The surface of the target covered by the binder is a patch of strands and loops on a bacterial glyoxalase, supplied as one sequence that may be a single domain of the protein. The binder is a 91-residue helical minibinder.

Target sequence: MKKKFDKIDHIAIQVKNVKDSLNWYLKNFKCEEIYSDDTWAFLRFNNTKLALVTNIQHPPHFAILDKKINSNQKNVVKHRDNSISKYISDLDGNFIELIKYED

Starting binder sequence: SLMKELASLLKEFQKAEDPMEVFKQNLDRFRGFLKEADENFMEVAAFFMNVLKILTKEQGEEFIKTLKKMASEDNEVLMEGLSNYNKRLHQ

A model of the two together, with the target as the first chain:
């Protein structure tokens, strides 16, 4: 069986104003609003999702789907949707989310 | 709420004549933020990175060194990421 590559679940970028940026993205790209509030928004694209966050909410980052994480590991966060996340950083201090959704 | 506390303290850093004095006067709050990283990793990370943007290179090194003394094993990813971020920030 041919080995498949890792999947990027989402990318997060920082914006000054969530509502203004959300409207800009909806006008300029064929994408769909999944969620929004004053501090962040989530947009669906064909191949991944884009989070728009304020600088006080989250740093710029991306998330990788990782089926290998489990709640017994250290530093695992459980979210309201029952997904779990683990965080790592790279050589340059970019934080990366490893995320698993519950079946 | 955590986000209100983080935003408020960041404003204190932004206004401060001596941001390292703000840090030293608030060490117990920073101990709490390190514990909050277990459930709110990205929020705490964003706050620490925003503080580092205000500090000089040398102040950032002292900030991280002091945080490491307060940190537990559970904070290892956060501390390593902040160290590397601070180096990149001041290249």

The target's Y87 and F95 lie on strands in the middle of this patch, with H58 and P59 on a loop beside them. I56 and Q57 border it on one side, K74 and N75 on another, and D92 and N94 on a third. In the starting design, the binder's helix 3 covered the middle with F41, M42, A45 and M49, while its N50 hydrogen-bonded to the backbone of the target's N55. Helix 1 reached I56 and Q57 through M3, and helix 5 supplied E73 opposite K74 and R88 near D92 and N94. Calls of stronger or weaker binding rest on interfaces in predicted structures; neither structures nor outcomes were measured. Each mutant was compared with the reference, the best design up to that point.

The first mutant carried M3F and L10H on helix 1, E39Q on helix 2 and L82R on helix 5. For M3F+L10H+E39Q+L82R, predicted binding to the target was much lower, and the reference stood. F3 kept the old contacts with the target's I56 and Q57. R82 lay against F95 and hydrogen-bonded to the backbone of G93, but the binder's M42 lost F95 and its E43 lost H58. Those losses may have outweighed the new polar contact.

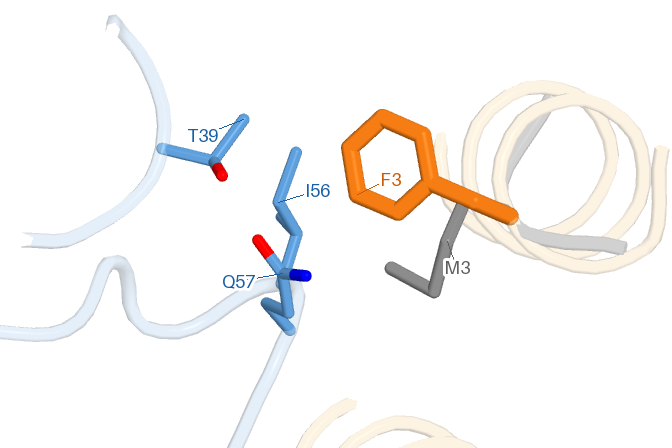
Close-up of M3F beside the target's T39, I56 and Q57, with the old side chain gray, the new one orange and the target's residues blue. Dashes in these pictures mark polar contacts in a single prediction; the description keeps to bonds found in a majority of the models.

The next mutant combined L10F, E39D, F41W and N50D. What it did to predicted binding, relative to the reference, was reduce it greatly, so the swaps were dropped. The binder shifted on the target. W41 kept Y87 and F95 and added I88 and S89, yet D50 lost the hydrogen bond that N50 had made to the backbone of N55. A larger aromatic ring at 41 may have been hard to seat without that shift.

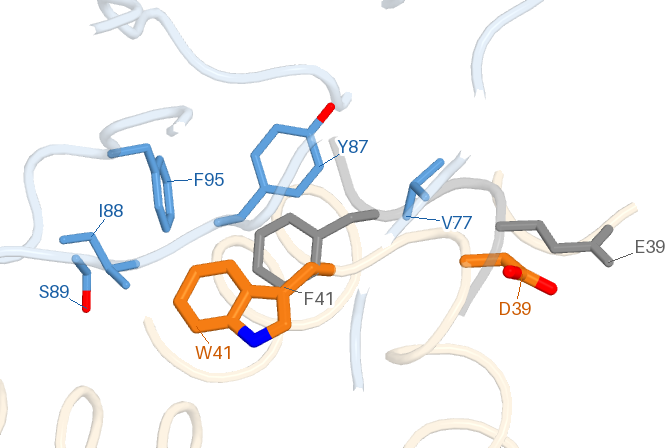
Close-up of F41W and E39D with the target's V77, Y87, I88, S89 and F95.

M3T, F41Y, N84Q and R88N were then introduced together. Relative to the reference, they seemed to disfavor complex formation strongly in the prediction, and the reference was kept. No reliable placement of the binder emerged, so new contacts cannot be read. In the reference, F41 covered the target's Y87 and F95, N84 lay against L91 and D92, and R88 hydrogen-bonded to N94 and the backbone of D92. Losing the positive charge of R88 near D92 may have contributed.

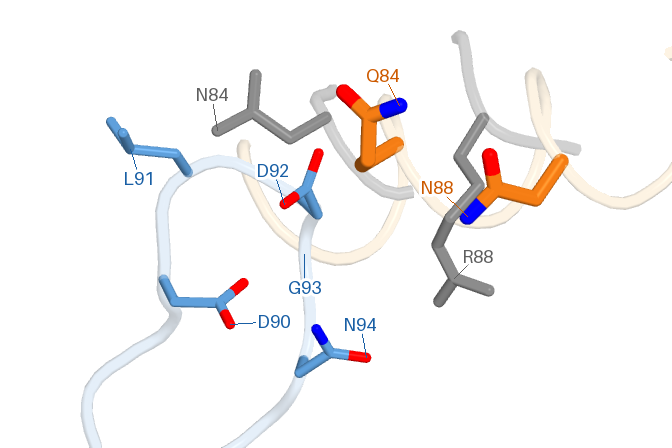
Close-up of N84Q and R88N near the target's D90, L91, D92, G93 and N94.

Another mutant joined L10F on helix 1, E43Q and A46L on helix 3, and R88M on helix 5. The change seemed to hurt predicted binding badly, and none of it was carried forward. L46 spread from the target's H58 onto I56, Q57 and P59, but Q43 lost the hydrogen bond to H58, M88 lost those to D92 and N94, and the unchanged N50 let go of N55. The added nonpolar contact probably did not repay the lost polar ones.

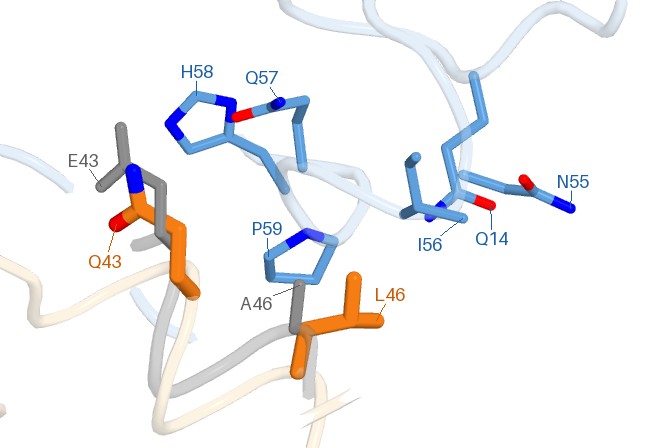
Close-up of A46L and E43Q with the target's Q14, N55, I56, Q57, H58 and P59.

F41L, E43N and A45V on helix 3 were tested with L82A on helix 5. When they were introduced into the reference, predicted binding declined sharply, and the reference was unchanged. L41 still met the target's Y87 but not F95, and N43 exchanged the hydrogen bond to H58 for one to the backbone of Q57. V45 added P59 to its contact with F95, while A82 no longer reached the target. Replacing an aromatic ring with leucine likely weakened the cover over F95.

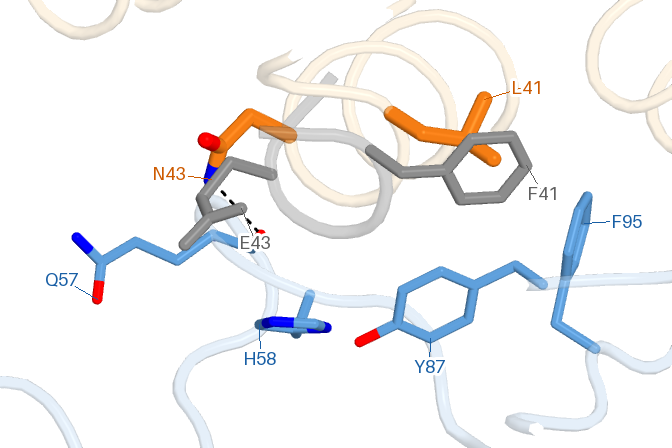
Close-up of E43N and F41L around the target's Q57, H58, Y87 and F95.

The following mutant had F41S on helix 3 and G81L, L82V and N84H on helix 5. For this set, predicted binding to the target was far lower, and the swaps were discarded. The binder could not be placed with confidence. F41 had covered the target's Y87 and F95, whereas G81 had only grazed S89, G93 and F95. Serine is small and polar, so it probably left that aromatic pair poorly covered.

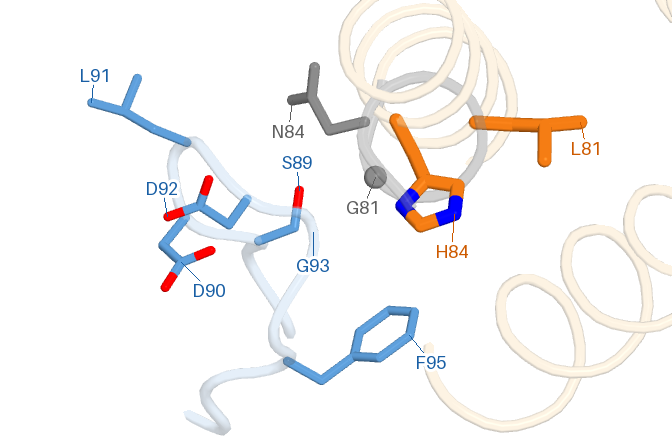
Close-up of N84H and G81L by the target's S89, D90, L91, D92, G93 and F95.

F41Y and M42H on helix 3 were joined by E80R and G81K on helix 5. What this mutant did to predicted binding, relative to the reference, was reduce it by a wide margin, leaving the reference in place. Again no dependable complex was obtained. M42 had lain across the target's H58, P59, H61, Y87 and F95, a broad contact that the more polar histidine may serve less well.

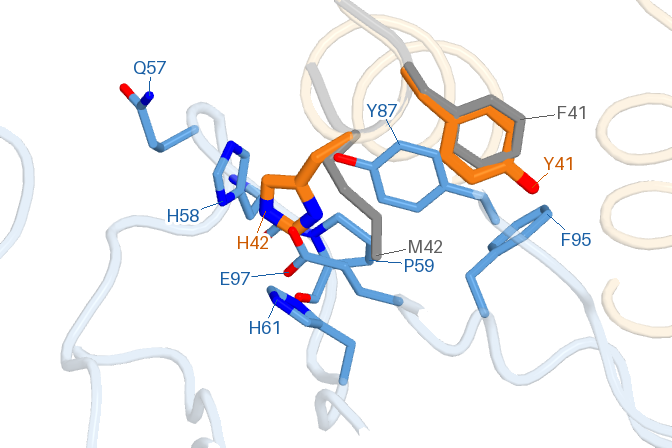
Close-up of M42H and F41Y, laid onto the earlier design's pose, with the target's Q57, H58, P59, H61, Y87, F95 and E97.

Next came D38M and E39A on helix 2, N50S on helix 3 and D74S on helix 5. Relative to the reference, they seemed to disfavor complex formation in the prediction, plainly but less drastically than the earlier sets, and the reference remained. M38 settled against the target's N75, and A46 gained P59. S50, however, only touched N55, without the hydrogen bond of N50. Serine's shorter side chain may be why.

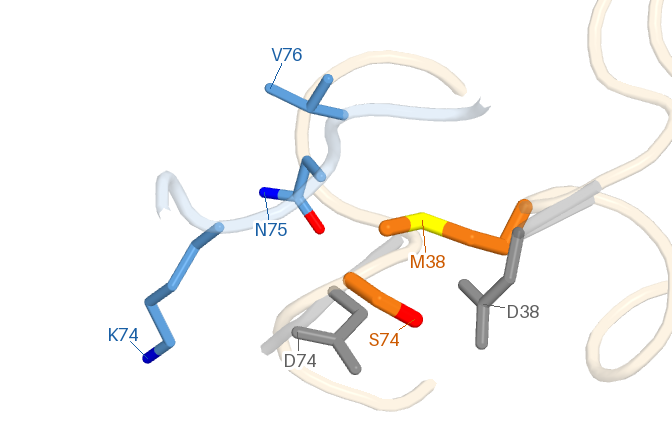
Close-up of D38M and D74S near the target's K74, N75 and V76.

A mutant with A7E on helix 1, D38P on helix 2, M49Q on helix 3 and I64L on helix 4 followed. The change seemed to help: predicted binding was plainly better, and all four swaps entered the reference. E7 lay against the target's I56, which A7 had only grazed. Q49 touched P59, G93 and F95 more lightly than M49 had touched P59 and F95, L82 took over contact with F95 from L78, and residue 64 stayed clear of the target. These contacts do not clearly explain the gain.

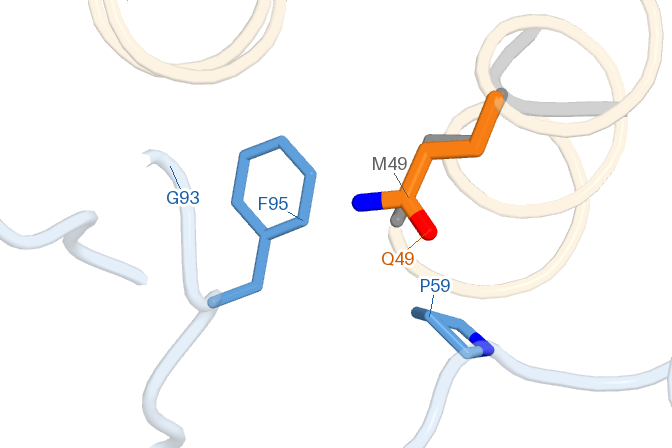
Close-up of M49Q with the target's P59, G93 and F95.

Onto this new reference went E39A, A45I, N50D and L78F. With them introduced, predicted binding to the target declined steeply, and they were not kept. The model gave no trustworthy arrangement. A45 had rested on the target's F95, and N50 had hydrogen-bonded to the backbone of N55. The bulk of isoleucine at 45 may have crowded the interface, though the swaps cannot be separated.

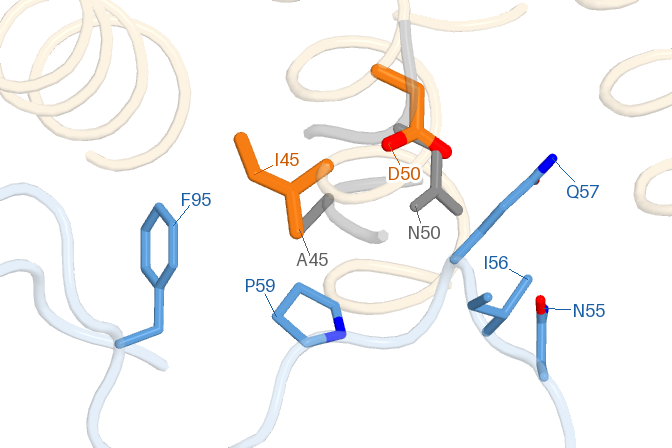
Close-up of A45I and N50D near the target's N55, I56, Q57, P59 and F95.

Q49M restored the original residue on helix 3, alongside S72D in a loop and G81A and R88K on helix 5. For this mutant, predicted binding was much lower, and the reference held. M49 regained firm contact with the target's P59 and F95, A81 met F95, and K88 stayed against D92 as R88 had. Yet M42 and L82 both lost F95, so the cover there was perhaps rearranged rather than extended.

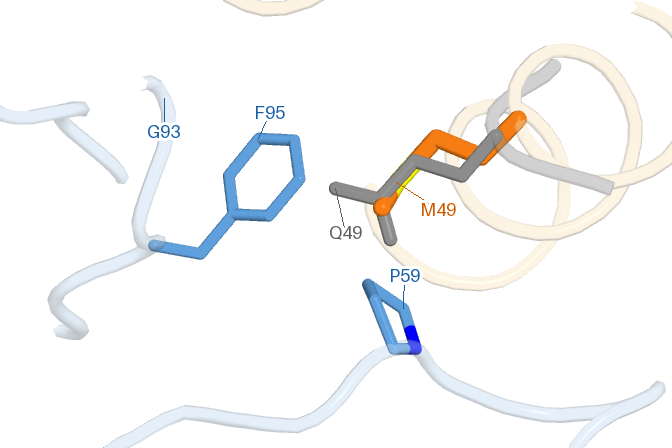
Close-up of Q49M with the target's P59, G93 and F95.

M3F and E7D on helix 1 were combined with A45L on helix 3 and D74S on helix 5. What they did to predicted binding, relative to the reference, was reduce it heavily, and they were abandoned. No reliable pose was found. In the reference, M3 and E7 both met the target's I56, A45 met F95, and D74 formed a salt bridge with K74. Serine cannot supply that negative charge, a likely part of the loss.

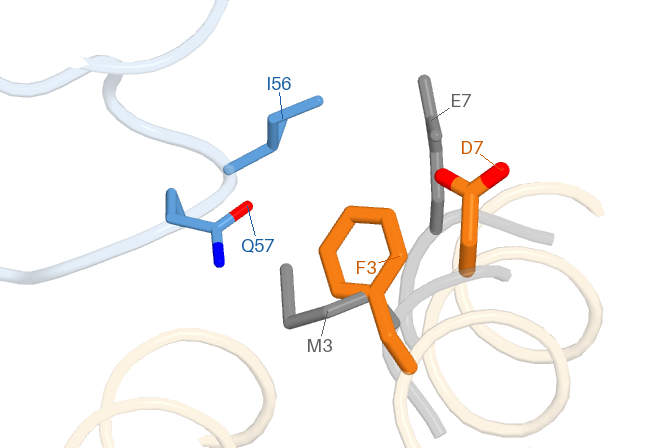
Close-up of M3F and E7D beside the target's I56 and Q57.

A46Y on helix 3 was then tried with E73Q, D74L and Y85N on helix 5. Relative to the reference, the set seemed to disfavor complex formation strongly in the prediction, and it went no further. Y46 moved from the target's H58 to Q57 and P59. Q73 and L74 still met K74, but both salt bridges to it were gone, and N50 lost its hydrogen bond to N55. Removing two negative charges opposite a lysine plausibly cost affinity.

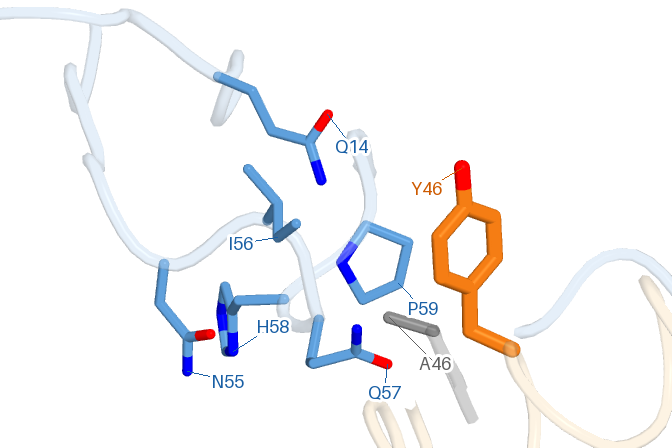
Close-up of A46Y with the target's Q14, N55, I56, Q57, H58 and P59.

The next mutant held F41E and A46N on helix 3 and E73R and D74L on helix 5. The change seemed to hurt predicted binding severely, so the reference was retained. The binder's position was again uncertain. F41 had covered the target's Y87 and F95, and E73 and D74 had paired with K74. A charged residue in an aromatic contact and an arginine facing a lysine are both likely to be unfavorable.

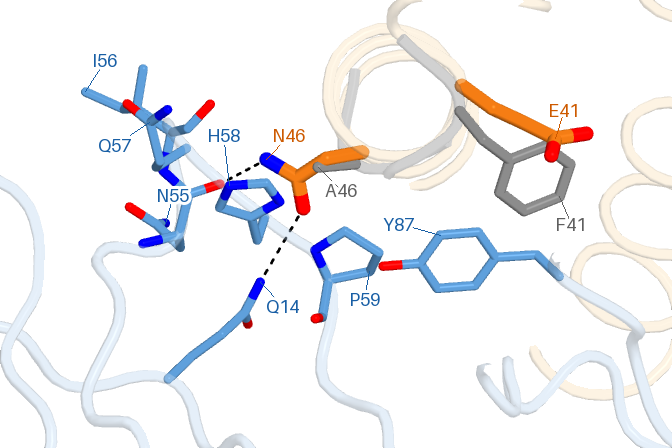
Close-up of A46N and F41E near the target's Q14, N55, I56, Q57, H58, P59 and Y87.

E7Q, P38I, M42E and N50D were brought together on helices 1, 2 and 3. When they were introduced into the reference, predicted binding declined greatly, and none was adopted. Q7 kept the target's I56. E42 hydrogen-bonded to H58, H61 and Y87 but gave up P59 and F95 and came close to E97, while D50 lost N55. Repulsion between the acids at 42 and E97 may have offset the new hydrogen bonds.

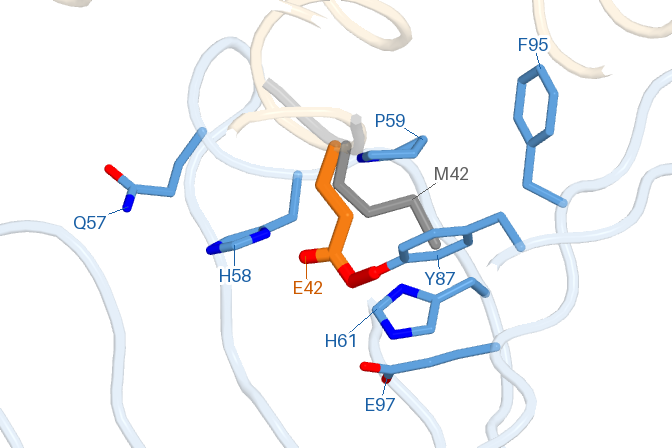
Close-up of M42E with the target's Q57, H58, P59, H61, Y87, F95 and E97.

Finally, E43M on helix 3 was combined with K69E on helix 4 and L78M and E80D on helix 5. For E43M+K69E+L78M+E80D, predicted binding was plainly higher, and the four swaps were carried forward. M43 gave up the hydrogen bond to the target's H58 and lightly touched I56, Q57 and H58, while M3 added T39. Residues 78 and 80 kept their slight contacts with F95 and S89, and residue 69 remained away from the target. A nonpolar side chain may suit the area near I56, but the contacts alone do not settle the cause.

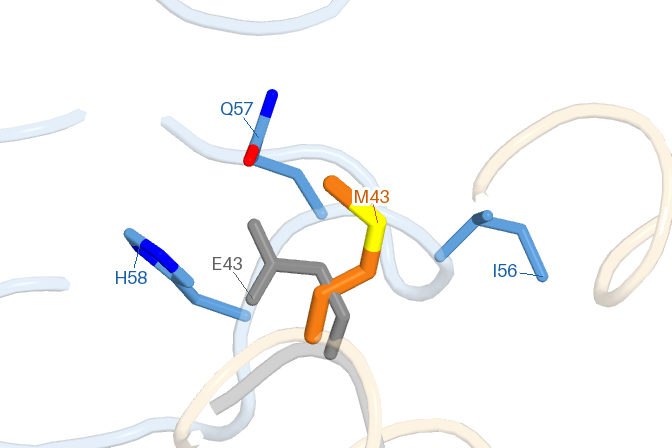
Close-up of E43M beside the target's I56, Q57 and H58.

This last mutant was the best design overall, predicted to bind far better than the starting one. It carried A7E, D38P, E43M, M49Q, I64L, K69E, L78M and E80D.

Final binder sequence: SLMKELESLLKEFQKAEDPMEVFKQNLDRFRGFLKEAPENFMMVAAFFQNVLKILTKEQGEEFLKTLKEMASEDNEVMMDGLSNYNKRLHQ

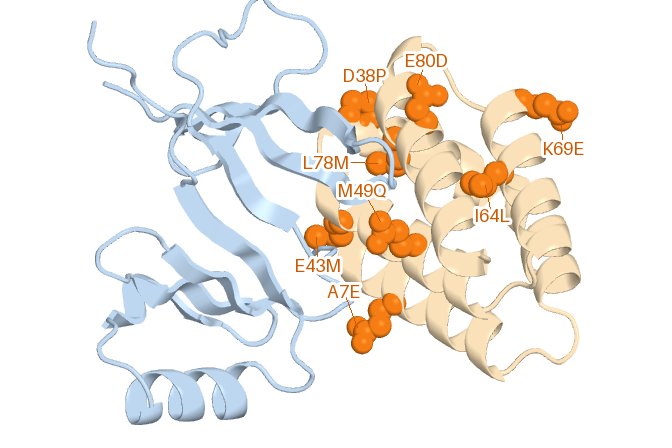
The whole final complex, with the target pale blue, the binder pale orange and the side chains that differ from the start shown as orange spheres.

Taken together, the predictions favor a binder that covers the target's Y87 and F95 with an aromatic residue at 41 and spans H58 to F95 with a flexible nonpolar one at 42. Phenylalanine and methionine served there; every alternative tried came in a losing set. Alanine at 45 and 46 and glycine at 81 were likewise never replaced with profit, which hints that small residues suit these close positions. Asparagine at 50 is favored for its hydrogen bond to the backbone of N55, which neither serine nor aspartate reproduced. Acids at 73 and 74 suit K74, and arginine at 88 suits the edge formed by D92 and N94. At the I56 side, methionine at 3 and glutamate at 7 belong to the best design, as do methionine at 43 and glutamine at 49. What to avoid, on this evidence, is charge against the aromatic center, an acid near E97, a positive residue facing K74, and extra bulk bought at the expense of neighboring contacts. Because swaps were always tested in groups, these preferences remain tentative position by position, and whether any of the designs truly binds is unknown.